# Interface substitutions in a minibinder against Fusarium ribonuclease III

The target was ribonuclease III from Fusarium.

Target sequence: MGDIQDVENILGYEFKNDGLLEKALQSAGVPYQGNNKNEGNKRLAQVGDALIRLITLDDCFHEGKNIGQCEKICQRELSNCALQNVQQNCRLTPHIQTCPAQQGIVSRVTGATAVEALLGAVWYDSQKNYKDVHKVLHQLCIDNELLESKTHTFD

Starting binder sequence: SEFERLVDEIEAAARGMSPEEAFRYLRDLVRRLRAEGGDEDDIHRIGRAATFAFATYEAFGLSRDEFFDQLRRILYR

A model of the two together, with the target as the first chain:
């Protein structure tokens, strides 16, 4: 089956532990071992959120940005690009498991949590290799379809 | 080096592009390089440079020349 490989191609990263990838794609409320109060990927997402902040601060430090500049750049560069990539171009959306009550619909919050969880999963799968997570984040940021809609308005 | 030739190709192709056009070009280039099995470090350098330079451009309303100066500096790091 190509589902795992499709996600790995989007991330530019091959998982050693497929269970981590599967966990990252499992939104909250998806039944697991009979437990429908499963928090899903939220713990991985907390780790990923911290990594996104670390990476953006690190990039700004290397480029010599002051604190005010860094705050503006980080707001634009990584939290919006990475999180909106899932929402708007839908490349990851087919692979995100949602609870039955959501009827397969991936909300903006569910999609953003999945992106953060994927970064957390890469962190643990790579044995906390910062370079690997840094590469995956920027791969998600560059693979951005938002600008396609600006070149042509349909209506 | 091979990366330096790639940067030369980027600069030649981007001549006359807006920052938005350059970002799309770099996105498409990254996709092509990845599909062809290109060097992961080179692909990462391009992706990082594109996203950081474009975010800086958006955050501060940089001129086109300022955007490309940022992009070039990051690519050569």
């Amino acid at each position: 089956m190509g589902d795992i490989q499709d996600v790995e191609n989007i991330l530019g990263y091959e998982f050693k532990n497929d269970g981590l990838l599967e966990k990252a794609l499992q939104s909250a409320g998806v039944p697991y071992q009979g437990n429908n109060k499963n928090e899903g990927n939220k713990r991985l997402a907390q780790v990923g959120d911290a990594l996104i902040r670390l990476i953006t601060l690190d990039d700004c430090f290397h480029e010599g940005k002051n604190i005010g500049q860094c705050e503006k750049i980080c707001q634009r560069e990584l939290s919006n690009c990475a999180l909106q990539n899932v929402q708007q171009n839908c490349r990851l959306t087919p692979h995100i498991q949602t609870c039955p009550a959501q009827q397969g619909i991936v909300s903006r919050v569910t999609g953003a949590t999945a992106v953060e969880a994927l970064l957390g999963a890469v962190w643990y799968d790579s044995q906390k290799n910062y370079k690997d997570v840094h590469k995956v984040l920027h791969q998600l940021c560059i693979d951005n379809e938002l600008l396609e809609s600006k070149t042509h308005t349909f209506d | 080096s091979e990366f330096e030739r790639l940067v030369d190709e980027i600069e030649a192709a981007a001549r006359g592009m807006s920052p938005e056009e350059a970002f799309r070009y770099l996105r498409d280039l990254v996709r092509r390089l990845r599909a062809e099995g290109g060097d992961e470090d080179d692909i990462h350098r391009i992706g990082r440079a594109a996203t950081f330079a474009f975010a800086t451009y958006e955050a501060f309303g940089l001129s086109r020349d300022e955007f490309f100066d940022q992009l070039r500096r990051i690519l050569y790091r």

All structures and outcomes described here were computed rather than measured, so experiments might show different effects on binding.

## Helices 3 and 4 opposite target Ile73 and Glu63

Round 1 introduced A59D in binder helix 3, and the variant scored far below the starting sequence, which remained the working design. Ala59 had rested against target Lys72 and Ile73, whereas with aspartate the binder could not be placed reliably. Despite the nearby lysine, the likely problem was the cost of stripping water from a carboxylate pressed against nonpolar atoms.

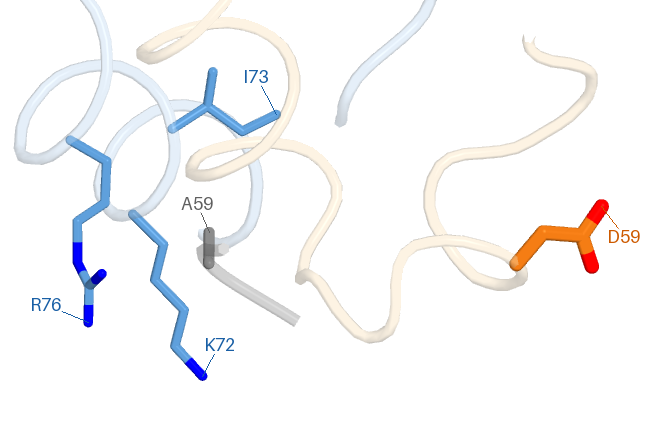
A59D overlaid on the earlier pose, with the old side chain in gray, the new one in orange and target Lys72, Ile73 and Arg76 in blue. Dashes in these pictures mark polar contacts in a single prediction; a bond that most other predictions lack is treated as absent in the text.

In round 2, I74V in helix 4 scored above the working design and was carried forward. Ile74 had packed against target Glu63. Valine, one carbon smaller, only grazed that residue, while binder Gln70 gained a hydrogen bond to it. Trimming the hydrocarbon may have given the glutamate room to meet a more suitable, polar partner.

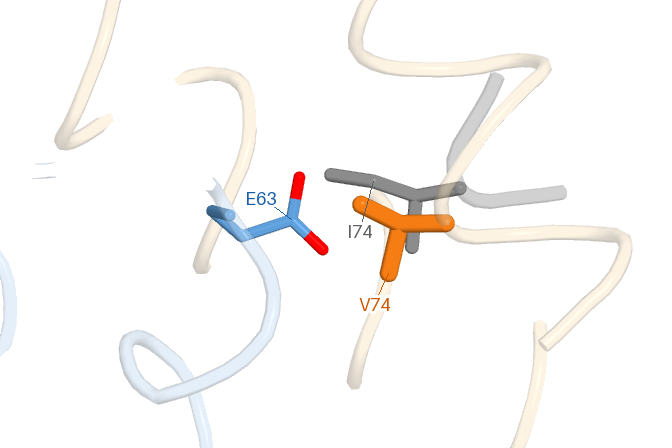
Binder substitution I74V beside target Glu63.

## The helix 2 and helix 3 face

Round 3 combined F23I in helix 2 with A55G in helix 3, and the result was expected to be a much weaker binder than the working design. Phe23 had contacted target Ile142 and Leu147, and Ala55 had lain against target Arg76 and Glu77. No dependable complex was obtained. Glycine removes a packing methyl group and tends to loosen helices, while isoleucine branches close to the backbone, so either change could have been responsible.

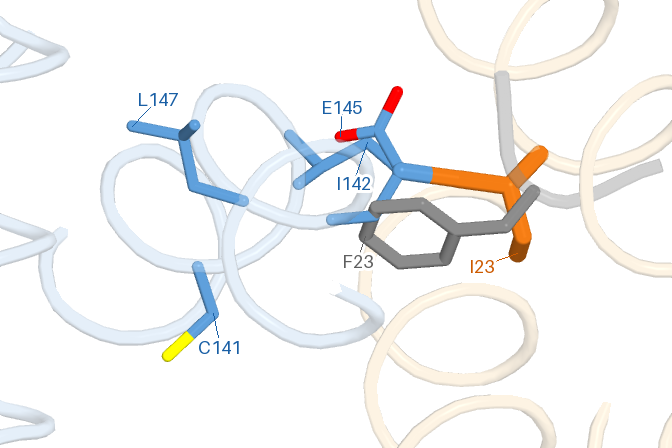
F23I with target Cys141, Ile142, Glu145 and Leu147.

A59Y, in round 4, scored far below the working design. The close fit of alanine against target Lys72 and Ile73 gave way to an uncertain binding arrangement. Together with the aspartate variant, this suggested that binder position 59 had little space for a larger side chain, whether charged or aromatic.

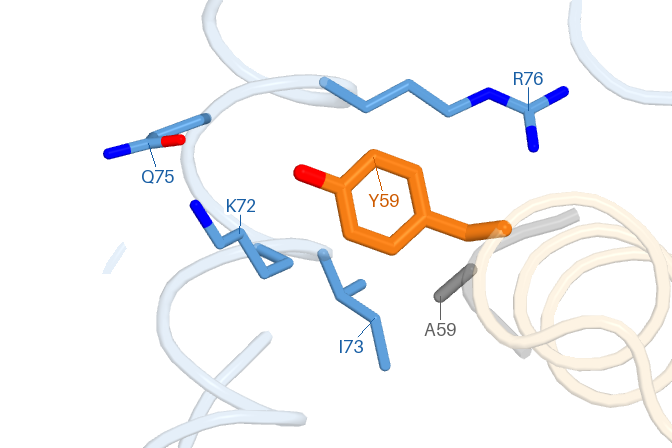
A59Y near target Lys72, Ile73, Gln75 and Arg76.

Round 5 paired R27E in helix 2 with E58A in helix 3 and gave a much weaker predicted binder. Arg27 had formed a salt bridge with target Glu148, hydrogen-bonded to the backbone of target Asn144 and touched target Ile142 and Asp143. Glu58 had engaged the target by packing against Arg76, hydrogen-bonding to Asn80 and pairing with Lys150. The variant had no well-defined placement. One substitution put a negative charge beside acidic residues and the other removed one from beside basic residues, but their costs could not be separated.

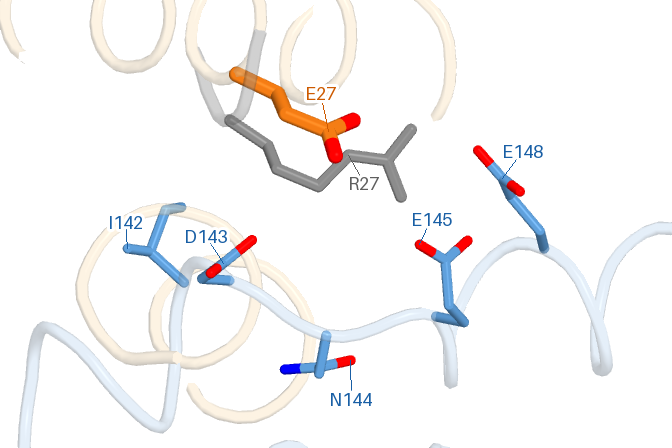
R27E superimposed on the earlier pose, with target Ile142, Asp143, Asn144, Glu145 and Glu148.

With R34S in helix 2 and H44D in helix 3, the round 6 variant scored far below the working design. Arg34 had hydrogen-bonded to target Gln139, while His44 had hydrogen-bonded to target His134 and packed against it and Lys135. The new complex was too uncertain for contacts to be assigned. Both replacements were shorter, and either may have failed to reach across the interface.

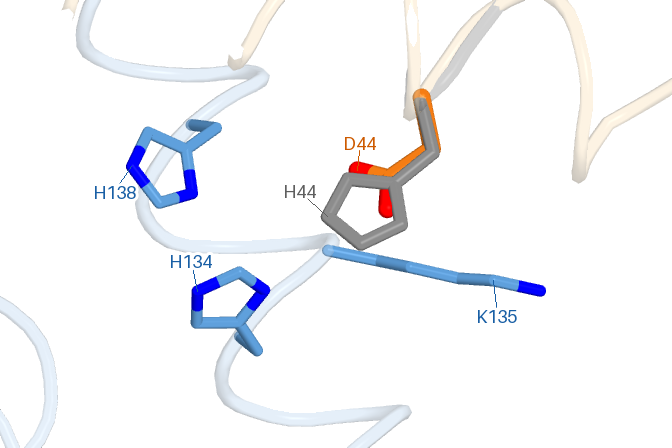
H44D laid onto the earlier pose, facing target His134, Lys135 and His138.

Round 7 tested F52D alone, which was expected to make a far weaker binder. From the middle of helix 3, Phe52 had packed against target Asp59, Cys60, Glu63 and Ile73. No credible pose remained after the substitution. Aspartate probably did double harm, removing a broad nonpolar surface and bringing a negative charge toward two target carboxylates.

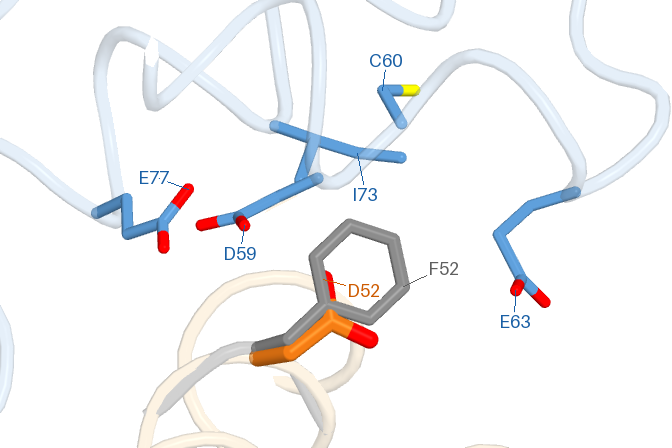
F52D overlaid on the earlier pose, among target Asp59, Cys60, Glu63, Ile73 and Glu77.

In round 8, F23Y in helix 2 and Q70H in helix 4 together scored below the working design. Tyr23 kept the contacts of phenylalanine with target Ile142 and Leu147 and added a hydrogen bond to the backbone of target Cys141. His70 bonded to target Lys65, whereas glutamine had bonded to target Glu63, and binder Val30 lost contact with target Ile142. The new hydrogen bonds apparently did not repay what was lost, although neither substitution could be blamed individually.

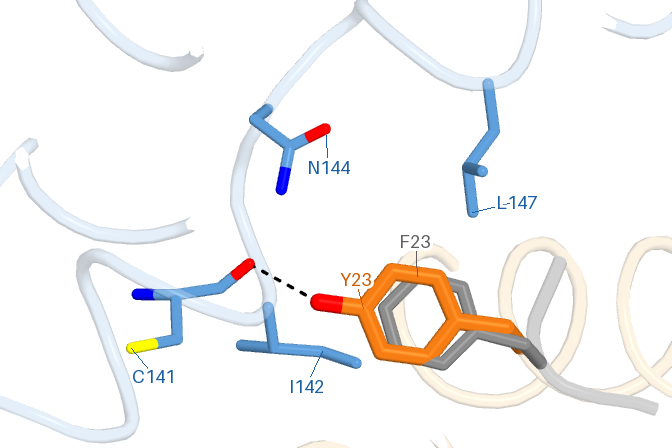
F23Y beside target Cys141, Ile142, Asn144 and Leu147.

A55I followed in round 9 and yielded a weaker predicted binder. Where alanine had touched target Arg76 and Glu77, isoleucine touched target Arg76 and Leu147. Along helix 3, Thr51 lost contact with target Ile142, Ala59 lost target Ile73, and Glu58 lost its hydrogen bond to target Asn80. New contacts from binder Arg24 to target Glu148 and from binder His44 to target His138 did not compensate. The pattern suggested that the bulkier side chain had shifted the seating of the helix.

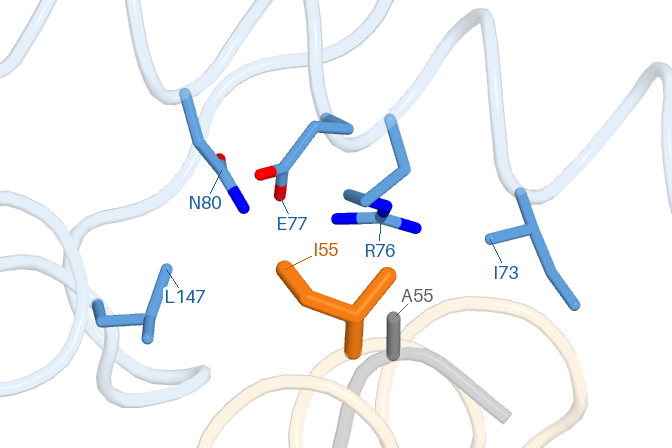
A55I with target Ile73, Arg76, Glu77, Asn80 and Leu147.

Round 10 brought together F23L in helix 2 and E40S in helix 3. The variant was expected to be a stronger binder, and both substitutions joined I74V in the working design. Leu23 retained target Leu147 and exchanged target Ile142 for Thr151. Ser40 formed a hydrogen bond with target Lys135, which glutamate had scarcely reached.

Elsewhere, binder Arg24 gained contact with target Thr151, and binder Arg34 moved its hydrogen bond from target Gln139 to the backbone of target Asn9, now packing against Gln139. Binder Arg27 lost its bond to target Asn144, and binder Arg31 its salt bridge with target Glu145. With two substitutions and so much rearrangement, the gain could not be traced to one contact.

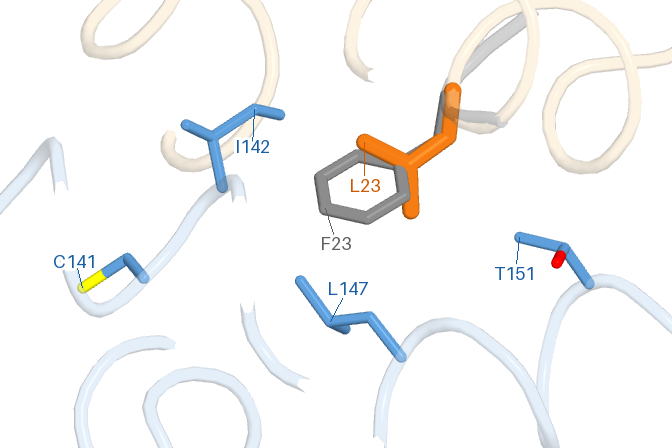
F23L near target Cys141, Ile142, Leu147 and Thr151.

## Helix 3 along target Ile73, His138 and Ile142

F52Y and F60I, both in helix 3, were combined in round 11 and scored far below the working design. Phe52 had occupied the patch formed by target Asp59, Cys60, Glu63 and Ile73, while Phe60 had covered target Gln69, Lys72 and Ile73. The variant could not be positioned with confidence. An added hydroxyl may have crowded the first site, or isoleucine may have covered the second poorly.

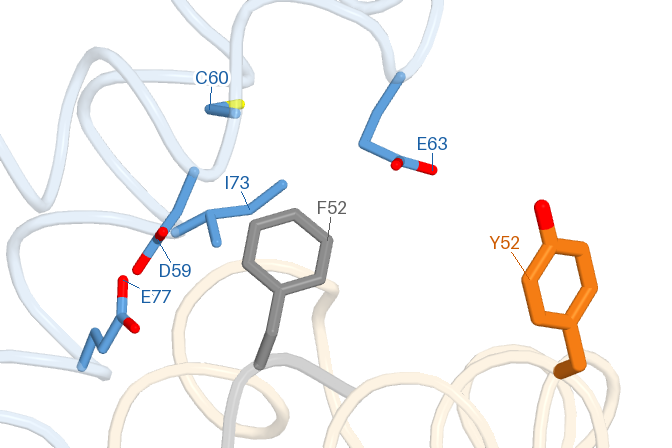
F52Y superimposed on the earlier pose, with target Asp59, Cys60, Glu63, Ile73 and Glu77.

Round 12 introduced A50Q in helix 3, giving what was expected to be a much weaker binder. Ala50 had made only glancing contact with target Ile142, yet glutamine left no reliable bound arrangement. That slight contact did not explain the size of the effect, although a longer, polar side chain may simply have lacked room.

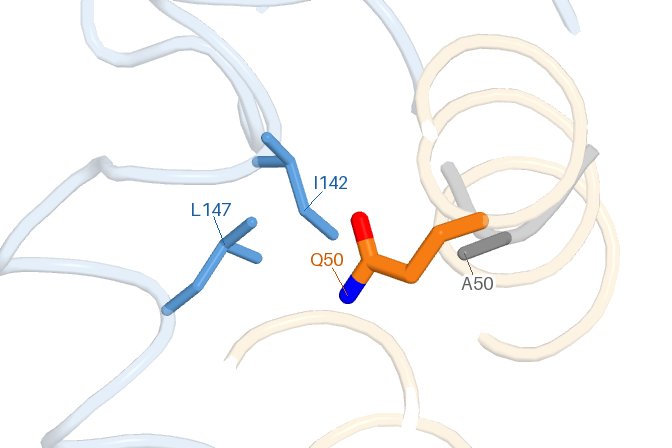
A50Q laid onto the earlier pose, near target Ile142 and Leu147.

In round 13, G47A in helix 3 scored far above the working design and was retained. Gly47 had hardly met target Ile142, whereas the alanine methyl group packed against both target His138 and Ile142. Target His138 also changed hydrogen-bond partners, from binder Thr51 to binder His44. Because the substitution was made alone, the gain belonged to it. Alanine probably filled a small gap at the interface, and its greater preference for helices may also have steadied the backbone.

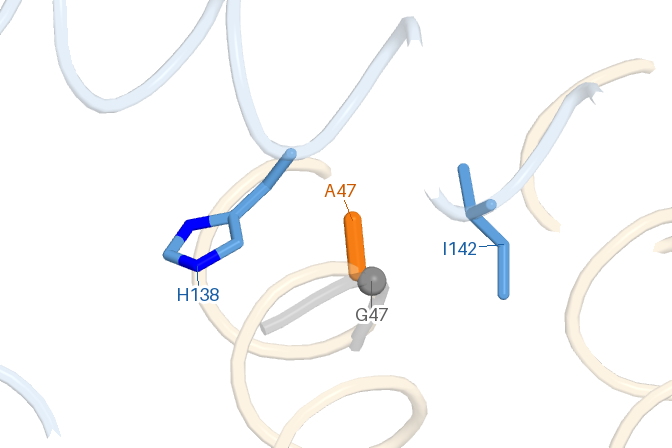
G47A facing target His138 and Ile142.

Round 14 combined A47L in helix 3 with R73Y in helix 4, and a far weaker binder was predicted. Ala47 had fitted against target His138 and Ile142, and binder Arg73 had formed a salt bridge with target Glu63. No trustworthy pose emerged. Leucine may have overfilled a space suited to a methyl group, but the loss of positive charge on helix 4 could also have contributed.

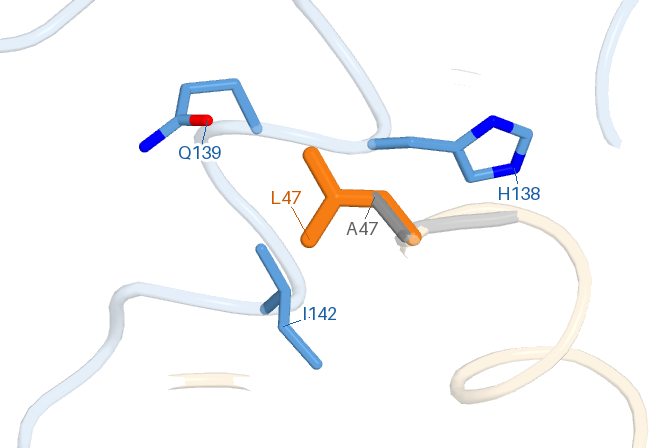
A47L overlaid on the earlier pose, with target His138, Gln139 and Ile142.

The round 15 variant, carrying A55S in helix 3 and R77N in the terminal loop, scored far below the working design. Ala55 had packed against target Arg76 and Glu77. Binder Arg77 had paired with target Glu63, leaned on target His62 and hydrogen-bonded to its backbone. The variant's position on the target was unresolved. Serine made a small packing residue polar, and asparagine lacked the charge and reach of arginine, so either could have mattered.

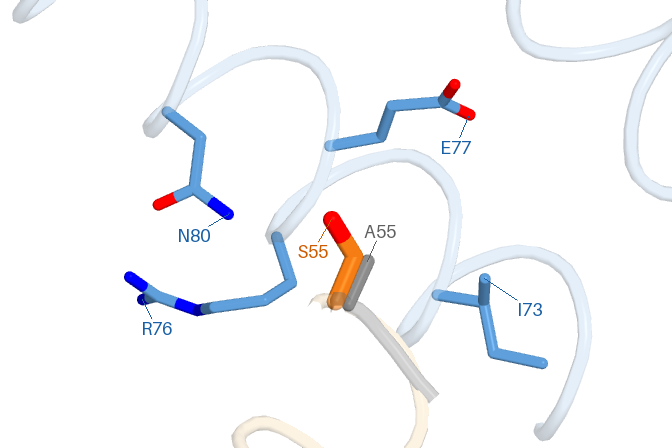
A55S superimposed on the earlier pose, beside target Ile73, Arg76, Glu77 and Asn80.

## The target surface from Gln139 to Thr151

L23N in helix 2, the only substitution of round 16, was expected to produce a much weaker binder. Leu23 had packed against target Leu147, but asparagine held no consistent contact with the target. Salt bridges from binder Arg27 to target Glu148 and from binder Glu58 to target Lys150 disappeared, and binder Thr51 left target Ile142 while gaining target Glu77 and His138. As the two side chains are similar in size, the result suggested that nonpolar character at position 23 helped hold this region in place.

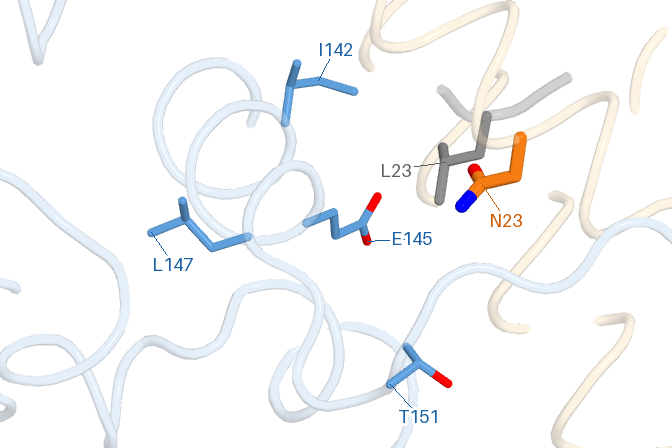
L23N with target Ile142, Glu145, Leu147 and Thr151.

Round 17 paired R34V in helix 2 with A50E in helix 3 and scored far below the working design. Arg34 had bonded to the backbone of target Asn9 and rested against target Gln139, while Ala50 had just brushed target Ile142. The altered binder had no convincing placement. A valine side chain cannot form that hydrogen bond, and glutamate may have met the same difficulty as glutamine at position 50, but the two effects were not distinguished.

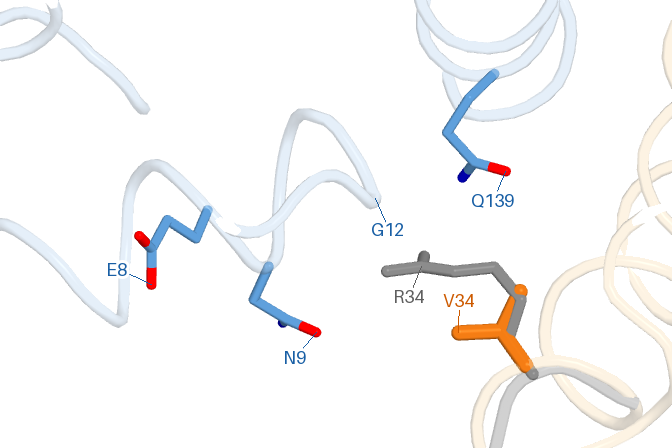
R34V laid onto the earlier pose, near target Glu8, Asn9, Gly12 and Gln139.

In round 18, E20Y in helix 2 scored about level with the working design and was not adopted. Glu20 had touched target Thr151. Tyrosine kept that contact and added target Lys150, while binder Arg24 gained a salt bridge with target Glu148. The extra contacts brought no evident benefit, perhaps because they lay at the edge of the interface.

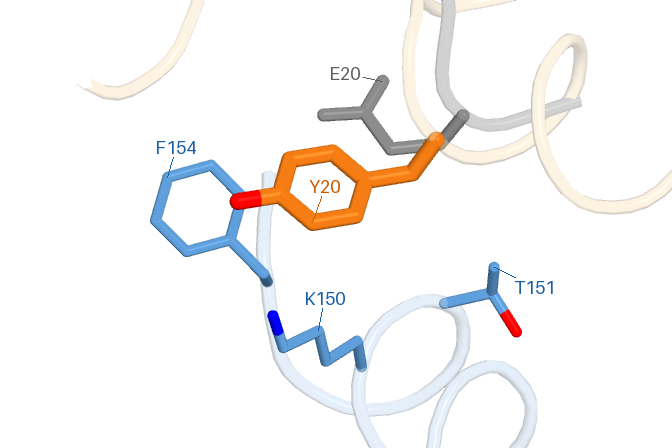
E20Y beside target Lys150, Thr151 and Phe154.

Round 19 introduced T51Y in helix 3, and the variant was expected to be a far weaker binder. Thr51 had sat against target Cys141 and Ile142, and with tyrosine the complex could no longer be modelled reliably. The aromatic ring was probably too large for this closely fitted stretch of the helix.

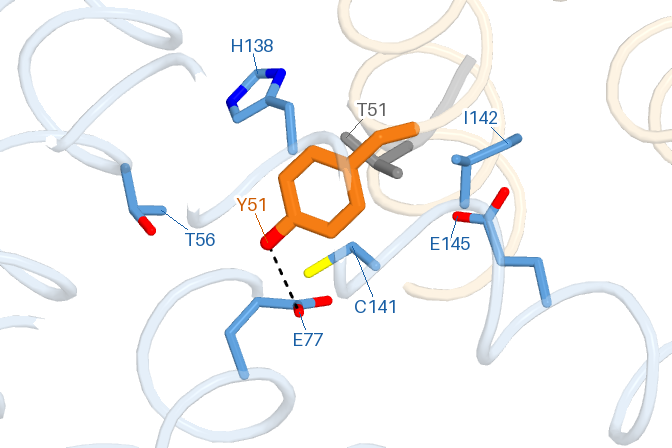
T51Y among target Thr56, Glu77, His138, Cys141, Ile142 and Glu145.

## The interface as a whole

The best design was that of round 13, which carried F23L, E40S, G47A and I74V. It scored far above the starting sequence, and its interface was predicted with confidence.

Final binder sequence: SEFERLVDEIEAAARGMSPEEALRYLRDLVRRLRAEGGDSDDIHRIARAATFAFATYEAFGLSRDEFFDQLRRVLYR

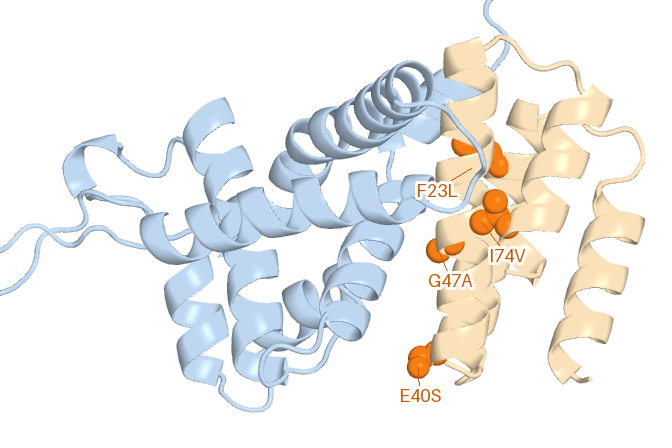
The final complex, with the target in pale blue, the binder in pale orange and side chains that differ from the start as orange spheres.

The predictions favored a binder whose helix 3 presented compact side chains to the target: alanine at position 47 against target His138 and Ile142, threonine at 51 against target Cys141 and Ile142, and alanine at 50, 55 and 59. Larger nonpolar residues were favored at particular sites, with binder Phe52 against target Cys60 and Ile73, and binder Leu23 against target Leu147. Binder Phe60 also covered target Ile73, although it was changed only as part of a pair. At binder position 74, valine was preferred to isoleucine.

Around this core, the favored design matched the target's charges. Binder Arg27 and Arg31 met target Glu148 and Asp143, binder Arg73 and Arg77 met target Glu63, and binder Asp41 and Glu58 met target lysines. Binder Arg34, Ser40, His44 and Gln70 supplied hydrogen bonds. None of these polar positions was varied alone, so their individual worth remained uncertain.

The predictions argued against added bulk at binder positions 50, 51, 55 and 59, and possibly against anything much larger than alanine at 47. They also disfavored glycine at 47, aspartate at 52 or 59, and a small polar residue at 23. Overall, they rewarded a close fit in size and polarity more consistently than the mere addition of contacts.